The target is an SMI1/KNR4 family protein from an unclassified Butyrivibrio, possibly a single domain of it.

Target sequence: MNVFNLINKKYKEKISLQEPLNCDDTLPKELIAILGHSNGIMEIMIHPKTGEMMEIGWIIYPYDEIKKWSSYYQNKYGLSGVVFSDDGAGNPFYLFDGKVYEYDPIDNESELIADSLEEFFRN

Starting nanobody, numbered sequentially along the chain: QVQLQESGGGLVQPGGSLRLSCAASGFTFSIRAMRWYRQAPGEEREFVAFITSSGGRTNYADSVKGRFTISRDNGKNTLYLQMNSLKPEDTAVYFCVAPGRFGDFSWGQGTQVTVSS

Co-folded model of the target and the binder:
């Protein structure tokens, strides 16, 4: 099952899909494939106090945000990799050499989270 | 529907222990950092503990360092707070907190912890 289908099947009522984007970029092929289905995947939920739909954050950034944040973390912190999401608390997730890492800019530490993007979303 | 449901609070004597749980549903728990906050009577909500999505990094308020341990089980969508060596000043309602975009944090209903002899 490709990564887009894994996310969509697991979370379909808790996500907002976007218009697809076919990009001819040097991004990792697994991200290009996801963007080809949806240019970013926004996680949503119902606010417990107001009952309104609330955006939690990107599960997968849209293309422009991937480029923006990858460049930002490279320029400011020297981070090498493709930033595709974050944890909602200022700690980005990024792909490097096919593996998923979480970066903590406060402590300047990276942690290996998963050996592939598929494994990252399988759990 | 999004829910953060705390449990495990109660009345305990000083020096005792409690373990709080927070059952999370309605969002992708495994990729979100989580926090515990508390609110004592007449006071503002106070940060207690923080944990990254993987559980690999944690931070604590100075007042609880060495006594409290935050943890998570991403397979069960559950956040925990192990509270040891409890003191009367730990008496508060404890809240599980998830991040939201634009500073719209999601809070649980809270669980009361009372430390009294």
């Amino acid at each position: 099952m490709n990564v887009f289908n894994l996310i969509n099947k697991k979370y379909k009522e808790k996500i907002s899909l976007q218009e697809p984007l076919n990009c001819d970029d040097t991004l990792p092929k697994e991200l290009i494939a996801i963007l080809g289905h949806s240019n970013g995947i926004m996680e949503i939920m119902i606010h417990p106090k107001t009952g309104e739909m609330m955006e939690i954050g990107w599960i997968i950034y849209p293309y422009d945000e991937i480029k923006k944040w990858s460049s930002y973390y490279q320029n400011k912190y020297g981070l090498s990799g493709v930033v595709f999401s974050d944890d909602g608390a200022g700690n980005p997730f990024y792909l490097f050499d096919g593996k998923v890492y979480e970066y903590d800019p406060i402590d300047n530490e990276s942690e290996l989270i998963a050996d592939s993007l598929e494994e990252f979303f399988r759990n | 529907q999004v829910q953060l449901q705390e449990s495990g609070g109660g009345l305990v004597q000083p020096g005792g222990s409690l373990r709080l749980s927070c059952a999370a549903s309605g969002f992708t728990f495994s990729i979100r950092a989580m926090r515990w906050y508390r609110q004592a009577p007449g006071e503002e909500r106070e940060f207690v503990a923080f944990i990254t999505s993987s559980g690999g990094r944690t931070n604590y308020a100075d007042s609880v360092k060495g006594r409290f341990t935050i943890s998570r089980d991403n397979g069960k969508n559950t956040l925990y707070l192990q509270m040891n060596s409890l003191k009367p000043e730990d008496t508060a309602v404890y809240f599980c907190v998830a991040p939201g975009r634009f500073g719209d944090f999601s809070w649980g209903q809270g669980t009361q912890v009372t430390v009294s002899s």

Every structure and binding effect described here is computed, and none is measured.

Can you tell whether Ser54 to Asn with Phe105 to Tyr gives the target a stronger partner than the starting binder, our reference? Ser54, in CDR2, hydrogen-bonds to target Glu111, and Phe105, in CDR3, grazes target His47.

Result: No, a weaker one is predicted. The mutant cannot be placed reliably, so contacts offer no explanation.

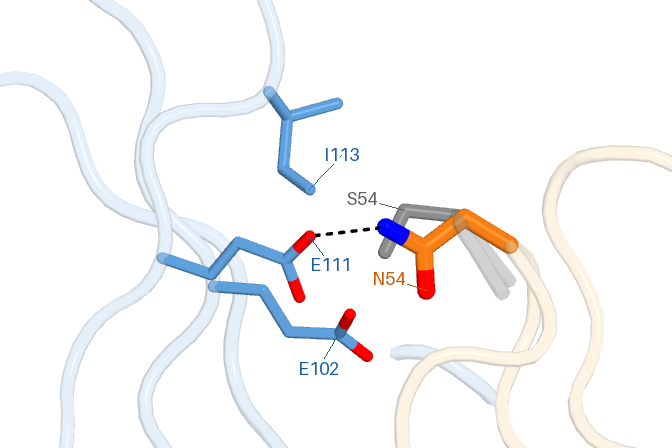
Ser54 to Asn near target Glu102, Glu111 and Ile113, with the old side chain gray, the new one orange and the target blue. These views use one predicted model apiece and draw its polar contacts as dashes; the discussion ignores those that don't recur across predictions.

Would Ala33 to Pro, Arg101 to Ser and Ser106 to Glu be a step backward? Ala33, in CDR1, shares a backbone hydrogen bond with target Asp87. In CDR3, Arg101 bonds to the backbone of target Glu55 and Ile56 and forms a salt bridge with Glu55, while Ser106 brushes target Met45.

Result: Yes, predicted binding worsens, and the pose is uncertain. Proline has no backbone NH to donate and serine has no charge, so either could be costly.

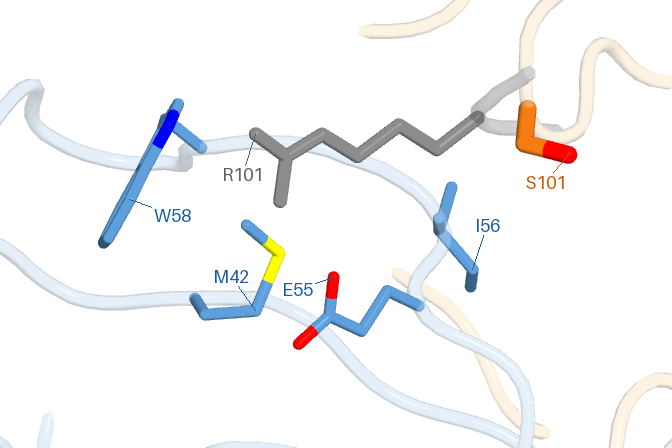
Arg101 to Ser, overlaid on the reference pose, near target Met42, Glu55 and Ile56.

Weaker or stronger: the binder with Arg32 to Ala and Gly56 to Ser? Arg32, in CDR1, pairs with target Glu43 and hydrogen-bonds to the backbone of target Gly57 and Asp86. Gly56, in CDR2, skims target Glu111.

Result: Weaker, by prediction, with no dependable pose. Alanine cannot replace arginine's charge or reach, a plausible cause.

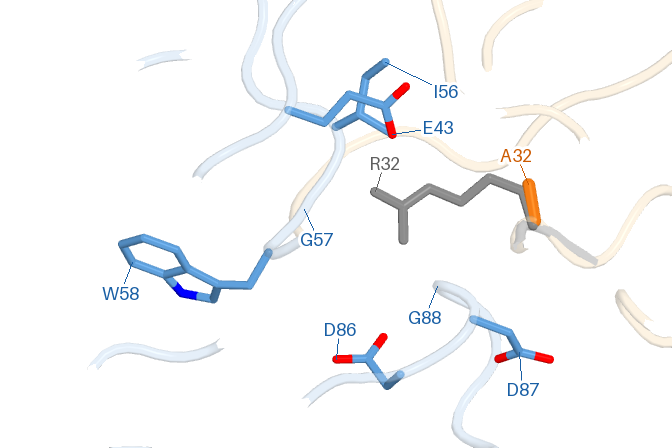
Arg32 to Ala, overlaid on the reference pose, near target Glu43, Gly57 and Asp86.

Do Ser30 to Gly and Ala33 to Val reduce affinity? Ser30, in CDR1, lightly touches target Asn123, and Ala33 bonds to the backbone of target Asp87.

Result: Yes, predicted affinity decreases. The placement is unreliable, leaving the cause open.

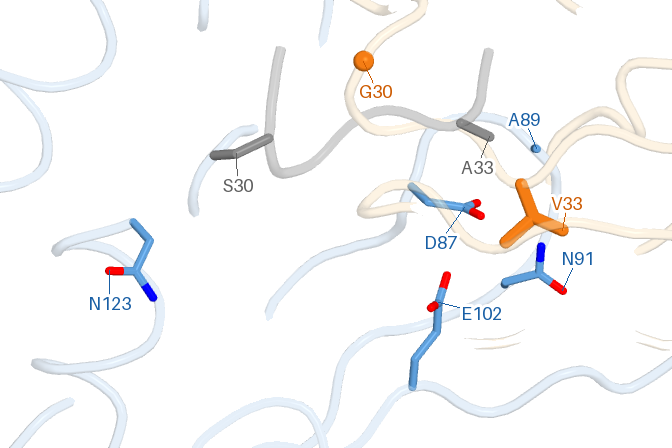
Ala33 to Val and Ser30 to Gly near target Asp87, Ala89 and Asn123.

Do Phe27 to Lys and Ser30 to Glu weaken or strengthen the association? These CDR1 residues make only glancing contacts, Phe27 with target Lys14, Glu43 and Ile56, and Ser30 with target Asn123.

Result: They are predicted to weaken it, and no clear pose emerges. Phe27 often supports this loop in nanobodies, so the cost may be internal.

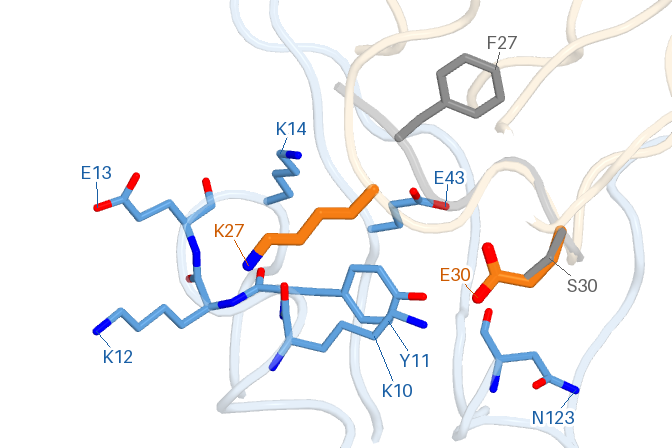
Phe27 to Lys and Ser30 to Glu, overlaid on the reference pose, near target Lys14, Glu43 and Asn123.

Where do Met34 to Tyr, Thr52 to Ser and Phe105 to Tyr belong: stronger binder, weaker binder or no change? Met34, in CDR1, has no lasting target contact. Thr52, in CDR2, brushes target Asn91 and Glu102, and Phe105 grazes target His47.

Result: Weaker binder, as modelled. With the pose in doubt, contacts cannot say why.

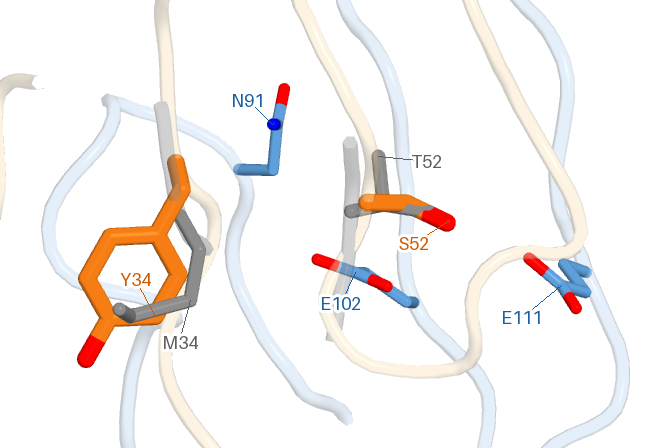
Thr52 to Ser and Met34 to Tyr, with target Asn91, Glu102 and Glu111.

Can you tell whether Arg35 to Lys with Pro99 to Ala gives the target a stronger partner? Arg35, in CDR1, just reaches target Ala89, and Pro99, in CDR3, rests against target Gly88.

Result: Yes, a much stronger one is predicted, and this mutant becomes the reference. Lys35 makes no steady contact and Ala99 only light ones. Elsewhere, Arg101 gains a salt bridge to target Glu65, and Ser54 trades target Glu111 for Glu102. The benefit may come indirectly, from the loops resettling.

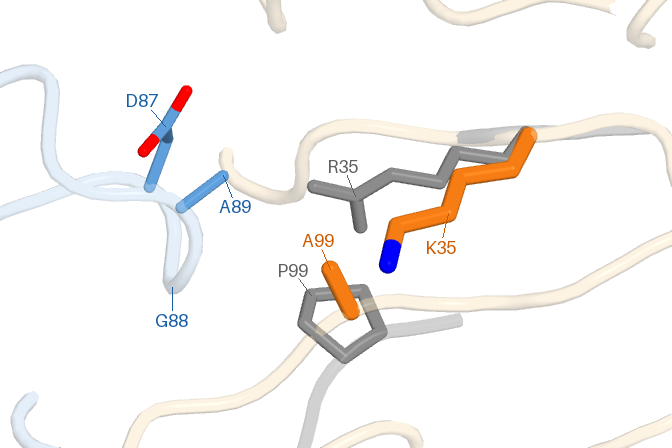
Pro99 to Ala and Arg35 to Lys near target Asp87, Gly88 and Ala89.

Would Ala33 to Ser and Phe105 to Gln be a step backward? Ala33 sits against target Asp87 and bonds to its backbone, while Phe105 now lies on target Met45 and Ile56.

Result: Yes, predicted binding worsens sharply, with no trustworthy pose. Polar glutamine probably suits that hydrophobic patch poorly, though Ser33 may contribute.

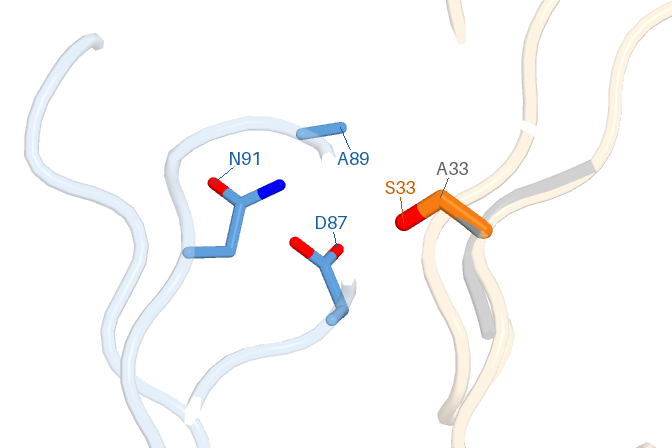
Ala33 to Ser, overlaid on the reference pose, near target Asp87, Ala89 and Asn91.

Weaker or stronger: the binder with Arg32 to Trp and Ser53 to Arg? Arg32 pairs with target Glu43 and bonds to the backbone of target Gly57. Ser53, in CDR2, hydrogen-bonds to target Glu102.

Result: Much weaker, by prediction, and the pose is unresolved. Tryptophan cannot form the salt bridge, and arginine may overfill the serine's space.

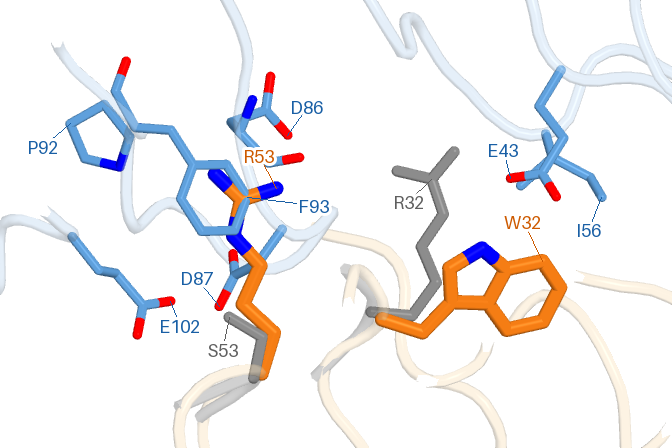
Arg32 to Trp and Ser53 to Arg, overlaid on the reference pose, near target Glu43, Phe93 and Glu102.

Do Ala99 to Pro and Asp104 to Pro reduce affinity? In CDR3, Ala99 skims target Asp87, Gly88 and Ala89, while the binder's Asp104 has no steady partner.

Result: Yes, predicted affinity decreases. Neither proline adds a firm contact. Arg32 loses its bond to target Gly57, and Ser54 swaps target Glu102 for Glu111. A stiffer CDR3 might shift the fit.

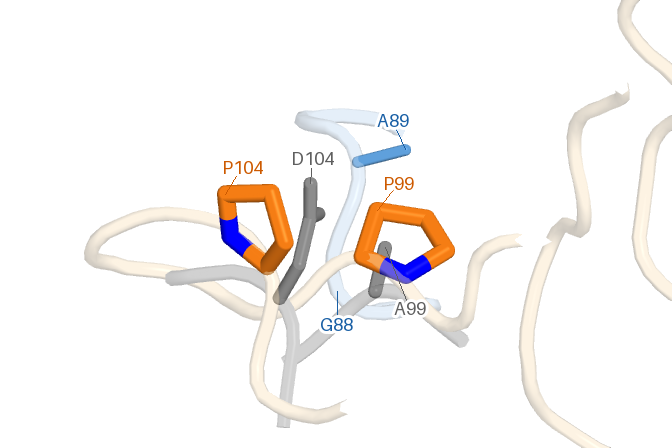
Ala99 to Pro and Asp104 to Pro, with target Gly88 and Ala89.

Do Ile31 to Leu, Gly100 to Asp and Arg101 to Gly weaken or strengthen the association? Ile31, in CDR1, nestles against target Phe93 and Phe120. Gly100, in CDR3, brushes target Ile56 and Gly88. Arg101 bonds to the backbone of target Ile56, lies along Gly57 and Trp58, and pairs with Glu65.

Result: They are predicted to weaken it greatly. Leu31 keeps the hydrophobic contacts and Asp100 touches only lightly, but Gly101 holds nothing steadily. Losing that anchor is the likeliest cause.

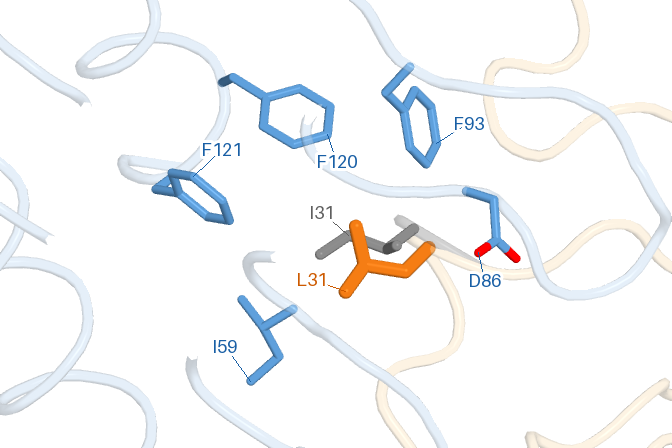
Ile31 to Leu near target Ile59, Phe93 and Phe120.

Where do Ser53 to Tyr and Arg57 to Lys belong: stronger binder, weaker binder or no change? Ser53 bonds to target Glu102. Arg57, in CDR2, bonds to target Asn91 and pairs with target Asp104.

Result: Much weaker binder, as modelled, without a credible pose. Tyrosine may be too bulky, and lysine keeps the charge but offers fewer hydrogen-bond donors.

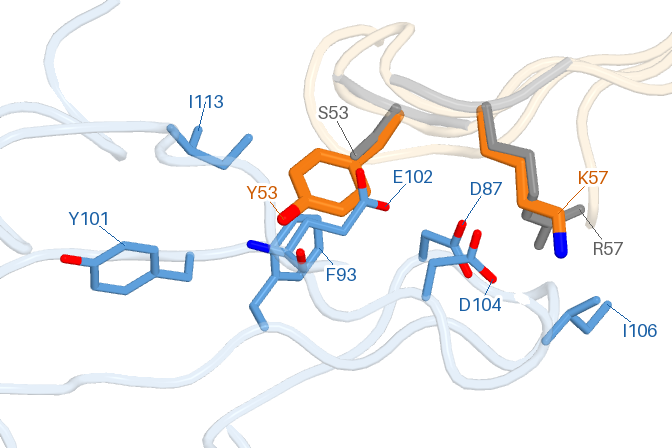
Arg57 to Lys and Ser53 to Tyr, overlaid on the reference pose, near target Phe93, Glu102 and Asp104.

Can you tell whether Phe50 to Ser, Thr52 to Asn and Arg101 to Met give the target a stronger partner? Phe50, in CDR2, leans on target Ala89, and Thr52 grazes target Asp87, Asn91 and Glu102. Arg101 spans target Ile56 to Trp58 and reaches Glu65.

Result: Yes, a stronger one is predicted, and it becomes the reference. Ser50 loses contact, but Asn52 hydrogen-bonds to target Glu102 and Glu111. Met101 gives up the salt bridge, keeps the backbone bond and packing, and also meets target Tyr61 and Asp86. An amide serving neighbouring carboxylates may explain part of the gain.

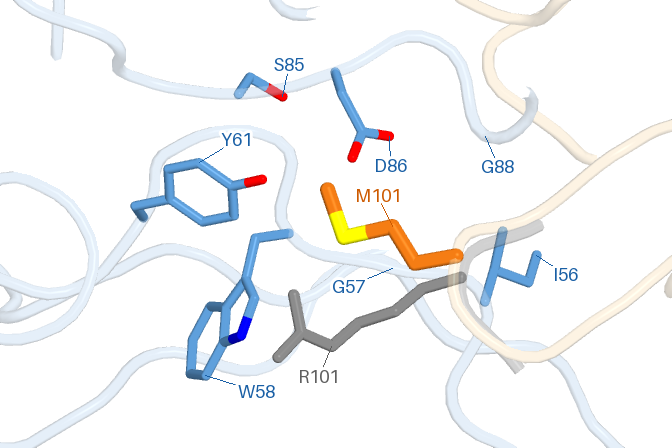
Arg101 to Met near target Ile56, Trp58, Tyr61 and Asp86.

Would Ser54 to Asn, Gly100 to Glu and Phe102 to Met be a step backward? Ser54 bonds to target Glu111, and Gly100 skims target Ile56 and Gly88. Phe102, in CDR3, covers target Met42 and Glu55 to Gly57.

Result: Yes, predicted binding worsens greatly, and the placement is doubtful. Losing the broad ring could hurt, as could crowding at position 100 or 54.

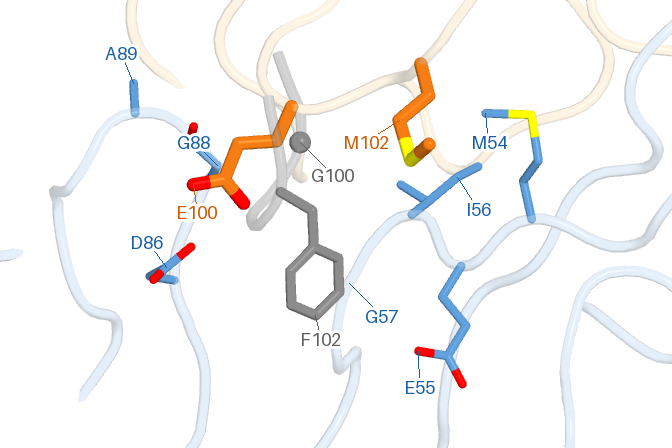
Phe102 to Met and Gly100 to Glu, overlaid on the reference pose, near target Glu55, Ile56 and Gly88.

Weaker or stronger: the binder with Ala99 to Pro and Met101 to Arg? Ala99 brushes target Asp87 and Gly88. Met101 bonds to the backbone of target Ile56 and contacts Gly57, Trp58, Tyr61 and Asp86.

Result: Stronger, by prediction, making this the reference. Pro99 settles against target Gly88, and Arg101 restores the salt bridge to target Glu65. Both are reversions, which suggests the earlier gains did not require Ala99 or Met101.

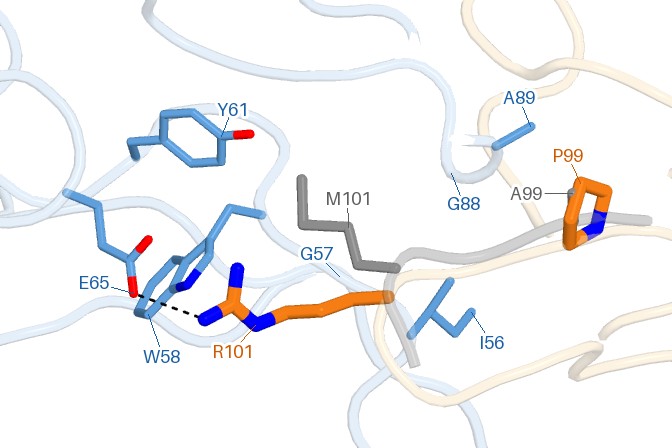
Met101 to Arg and Ala99 to Pro near target Trp58, Glu65 and Gly88.

Do Arg32 to His and Ala33 to Lys reduce affinity? Arg32 pairs with target Glu43, and Ala33 sits against target Asp87, bonded to its backbone.

Result: Yes, predicted affinity decreases. Lys33 keeps the backbone bond, but His32 only grazes target Glu43, and Arg101 shifts from target Trp58 toward Asp86. Histidine is probably too short and too weakly charged to replace arginine.

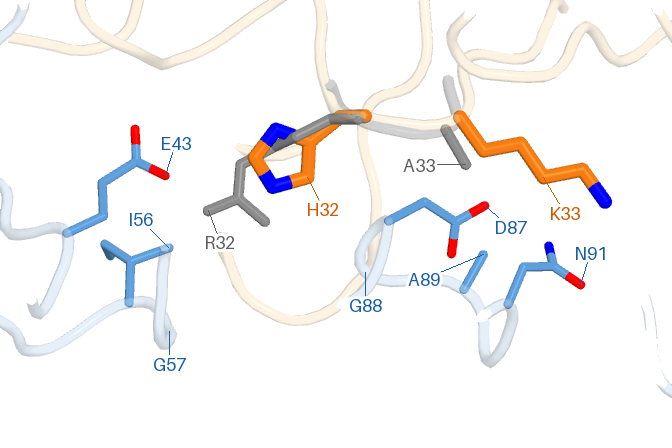
Ala33 to Lys and Arg32 to His near target Glu43, Asp87 and Ala89.

Do Ser53 to Thr, Ser54 to Gly and Phe105 to Leu weaken or strengthen the association? The serines bond to target Glu102 and Glu111 respectively, and Phe105 covers target Met45 and Ile56.

Result: They are predicted to weaken it substantially. Both hydrogen bonds vanish, Thr53 meets target Phe93, and Leu105 moves to target Met54. Arg101 also loses target Trp58 and Glu65, so the damage is probably shared across the loops.

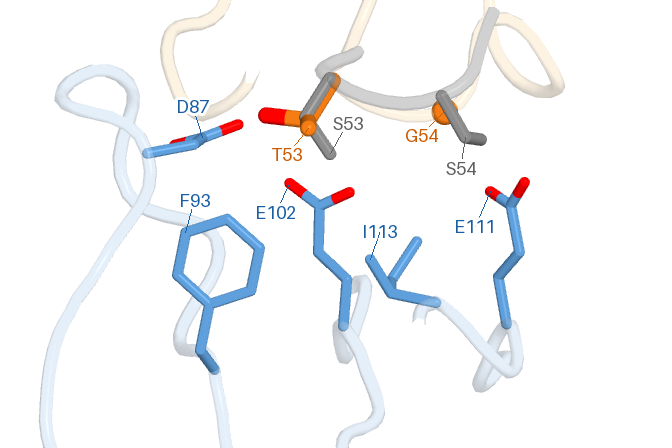
Ser53 to Thr and Ser54 to Gly near target Phe93, Glu102 and Glu111.

Where do Ile31 to Val, Gly100 to Asn and Phe105 to Ile belong: stronger binder, weaker binder or no change? Ile31 contacts target Phe93 and Phe120, Gly100 skims target Ile56 and Gly88, and Phe105 covers target Met45 and Ile56.

Result: Weaker binder, as modelled. Val31 keeps its partners, and Asn100 bonds to the backbone of target Ile56 and Gly88. However, Arg101 loses its own bond to target Ile56, which Ile105 hardly reaches. The new bonds may simply displace better contacts.

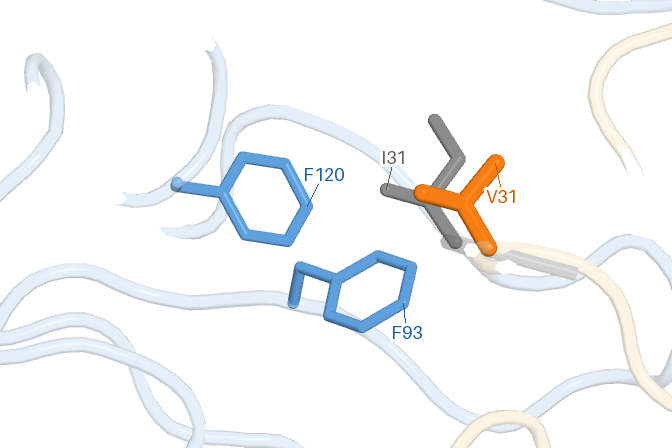
Ile31 to Val near target Phe93 and Phe120.

Can you tell whether Gly26 to Ala, Phe27 to Leu and Arg101 to Ser give the target a stronger partner? In CDR1, Gly26 and Phe27 brush target Lys14, and Phe27 also grazes target Glu43. Arg101 spans target Ile56 to Trp58 and pairs with Glu65.

Result: No, a far weaker one is predicted. Ala26 and Leu27 only skim target Glu43. Ser101 keeps the backbone bond but loses the packing and salt bridge. Since methionine was tolerated here, length may matter more than charge.

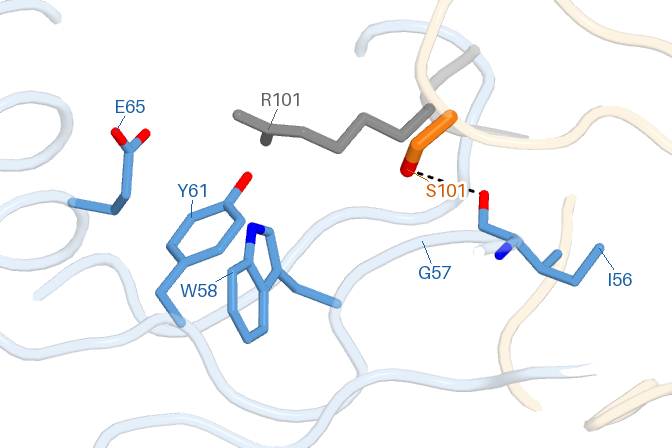
Arg101 to Ser near target Ile56, Trp58 and Glu65.

The best design overall is the reference reached through Ala99 to Pro and Met101 to Arg. It differs from the start by Arg35 to Lys, Phe50 to Ser and Thr52 to Asn, and is predicted to bind far better, with a confidently modelled interface.

Final sequence: QVQLQESGGGLVQPGGSLRLSCAASGFTFSIRAMKWYRQAPGEEREFVASINSSGGRTNYADSVKGRFTISRDNGKNTLYLQMNSLKPEDTAVYFCVAPGRFGDFSWGQGTQVTVSS

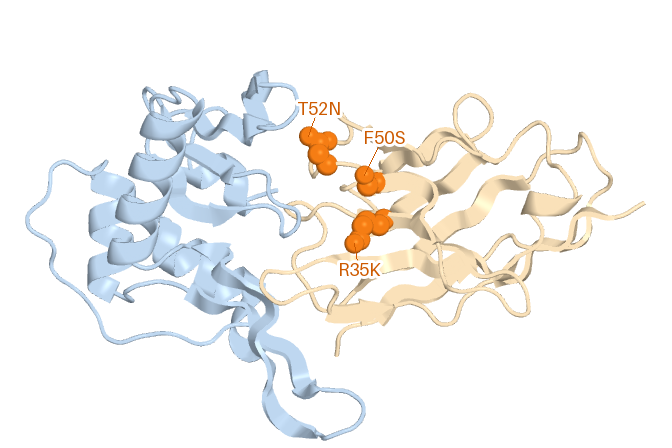
The final complex, with the target pale blue, the binder pale orange and side chains that differ from the start as orange spheres.

What does this target want? No edit is tested alone, so individual credit remains an inference. The predictions favor arginines facing its acidic surface: binder Arg32 at target Glu43, Arg57 at target Asp104, Asp107 and Glu109, and Arg101 at target Glu65. Position 101 seems to need a long side chain beside target Trp58, along with a backbone bond to target Ile56. Compact hydrogen-bond donors, binder Asn52, Ser53 and Ser54, suit target Glu102 and Glu111.

The predictions also favor an aliphatic residue at binder position 31 against target Phe93 and Phe120, and phenylalanines at 102 and 105 over target Glu55, Met45 and Ile56. Binder Thr28 stays bonded to target Glu43, and Ala33 to target Asp87. Mutants that replace Arg32 or Phe105, shorten position 101 to serine or glycine, or enlarge Ala33, Ser53, Ser54 or Gly100 all fare worse in prediction, making these the edits to avoid.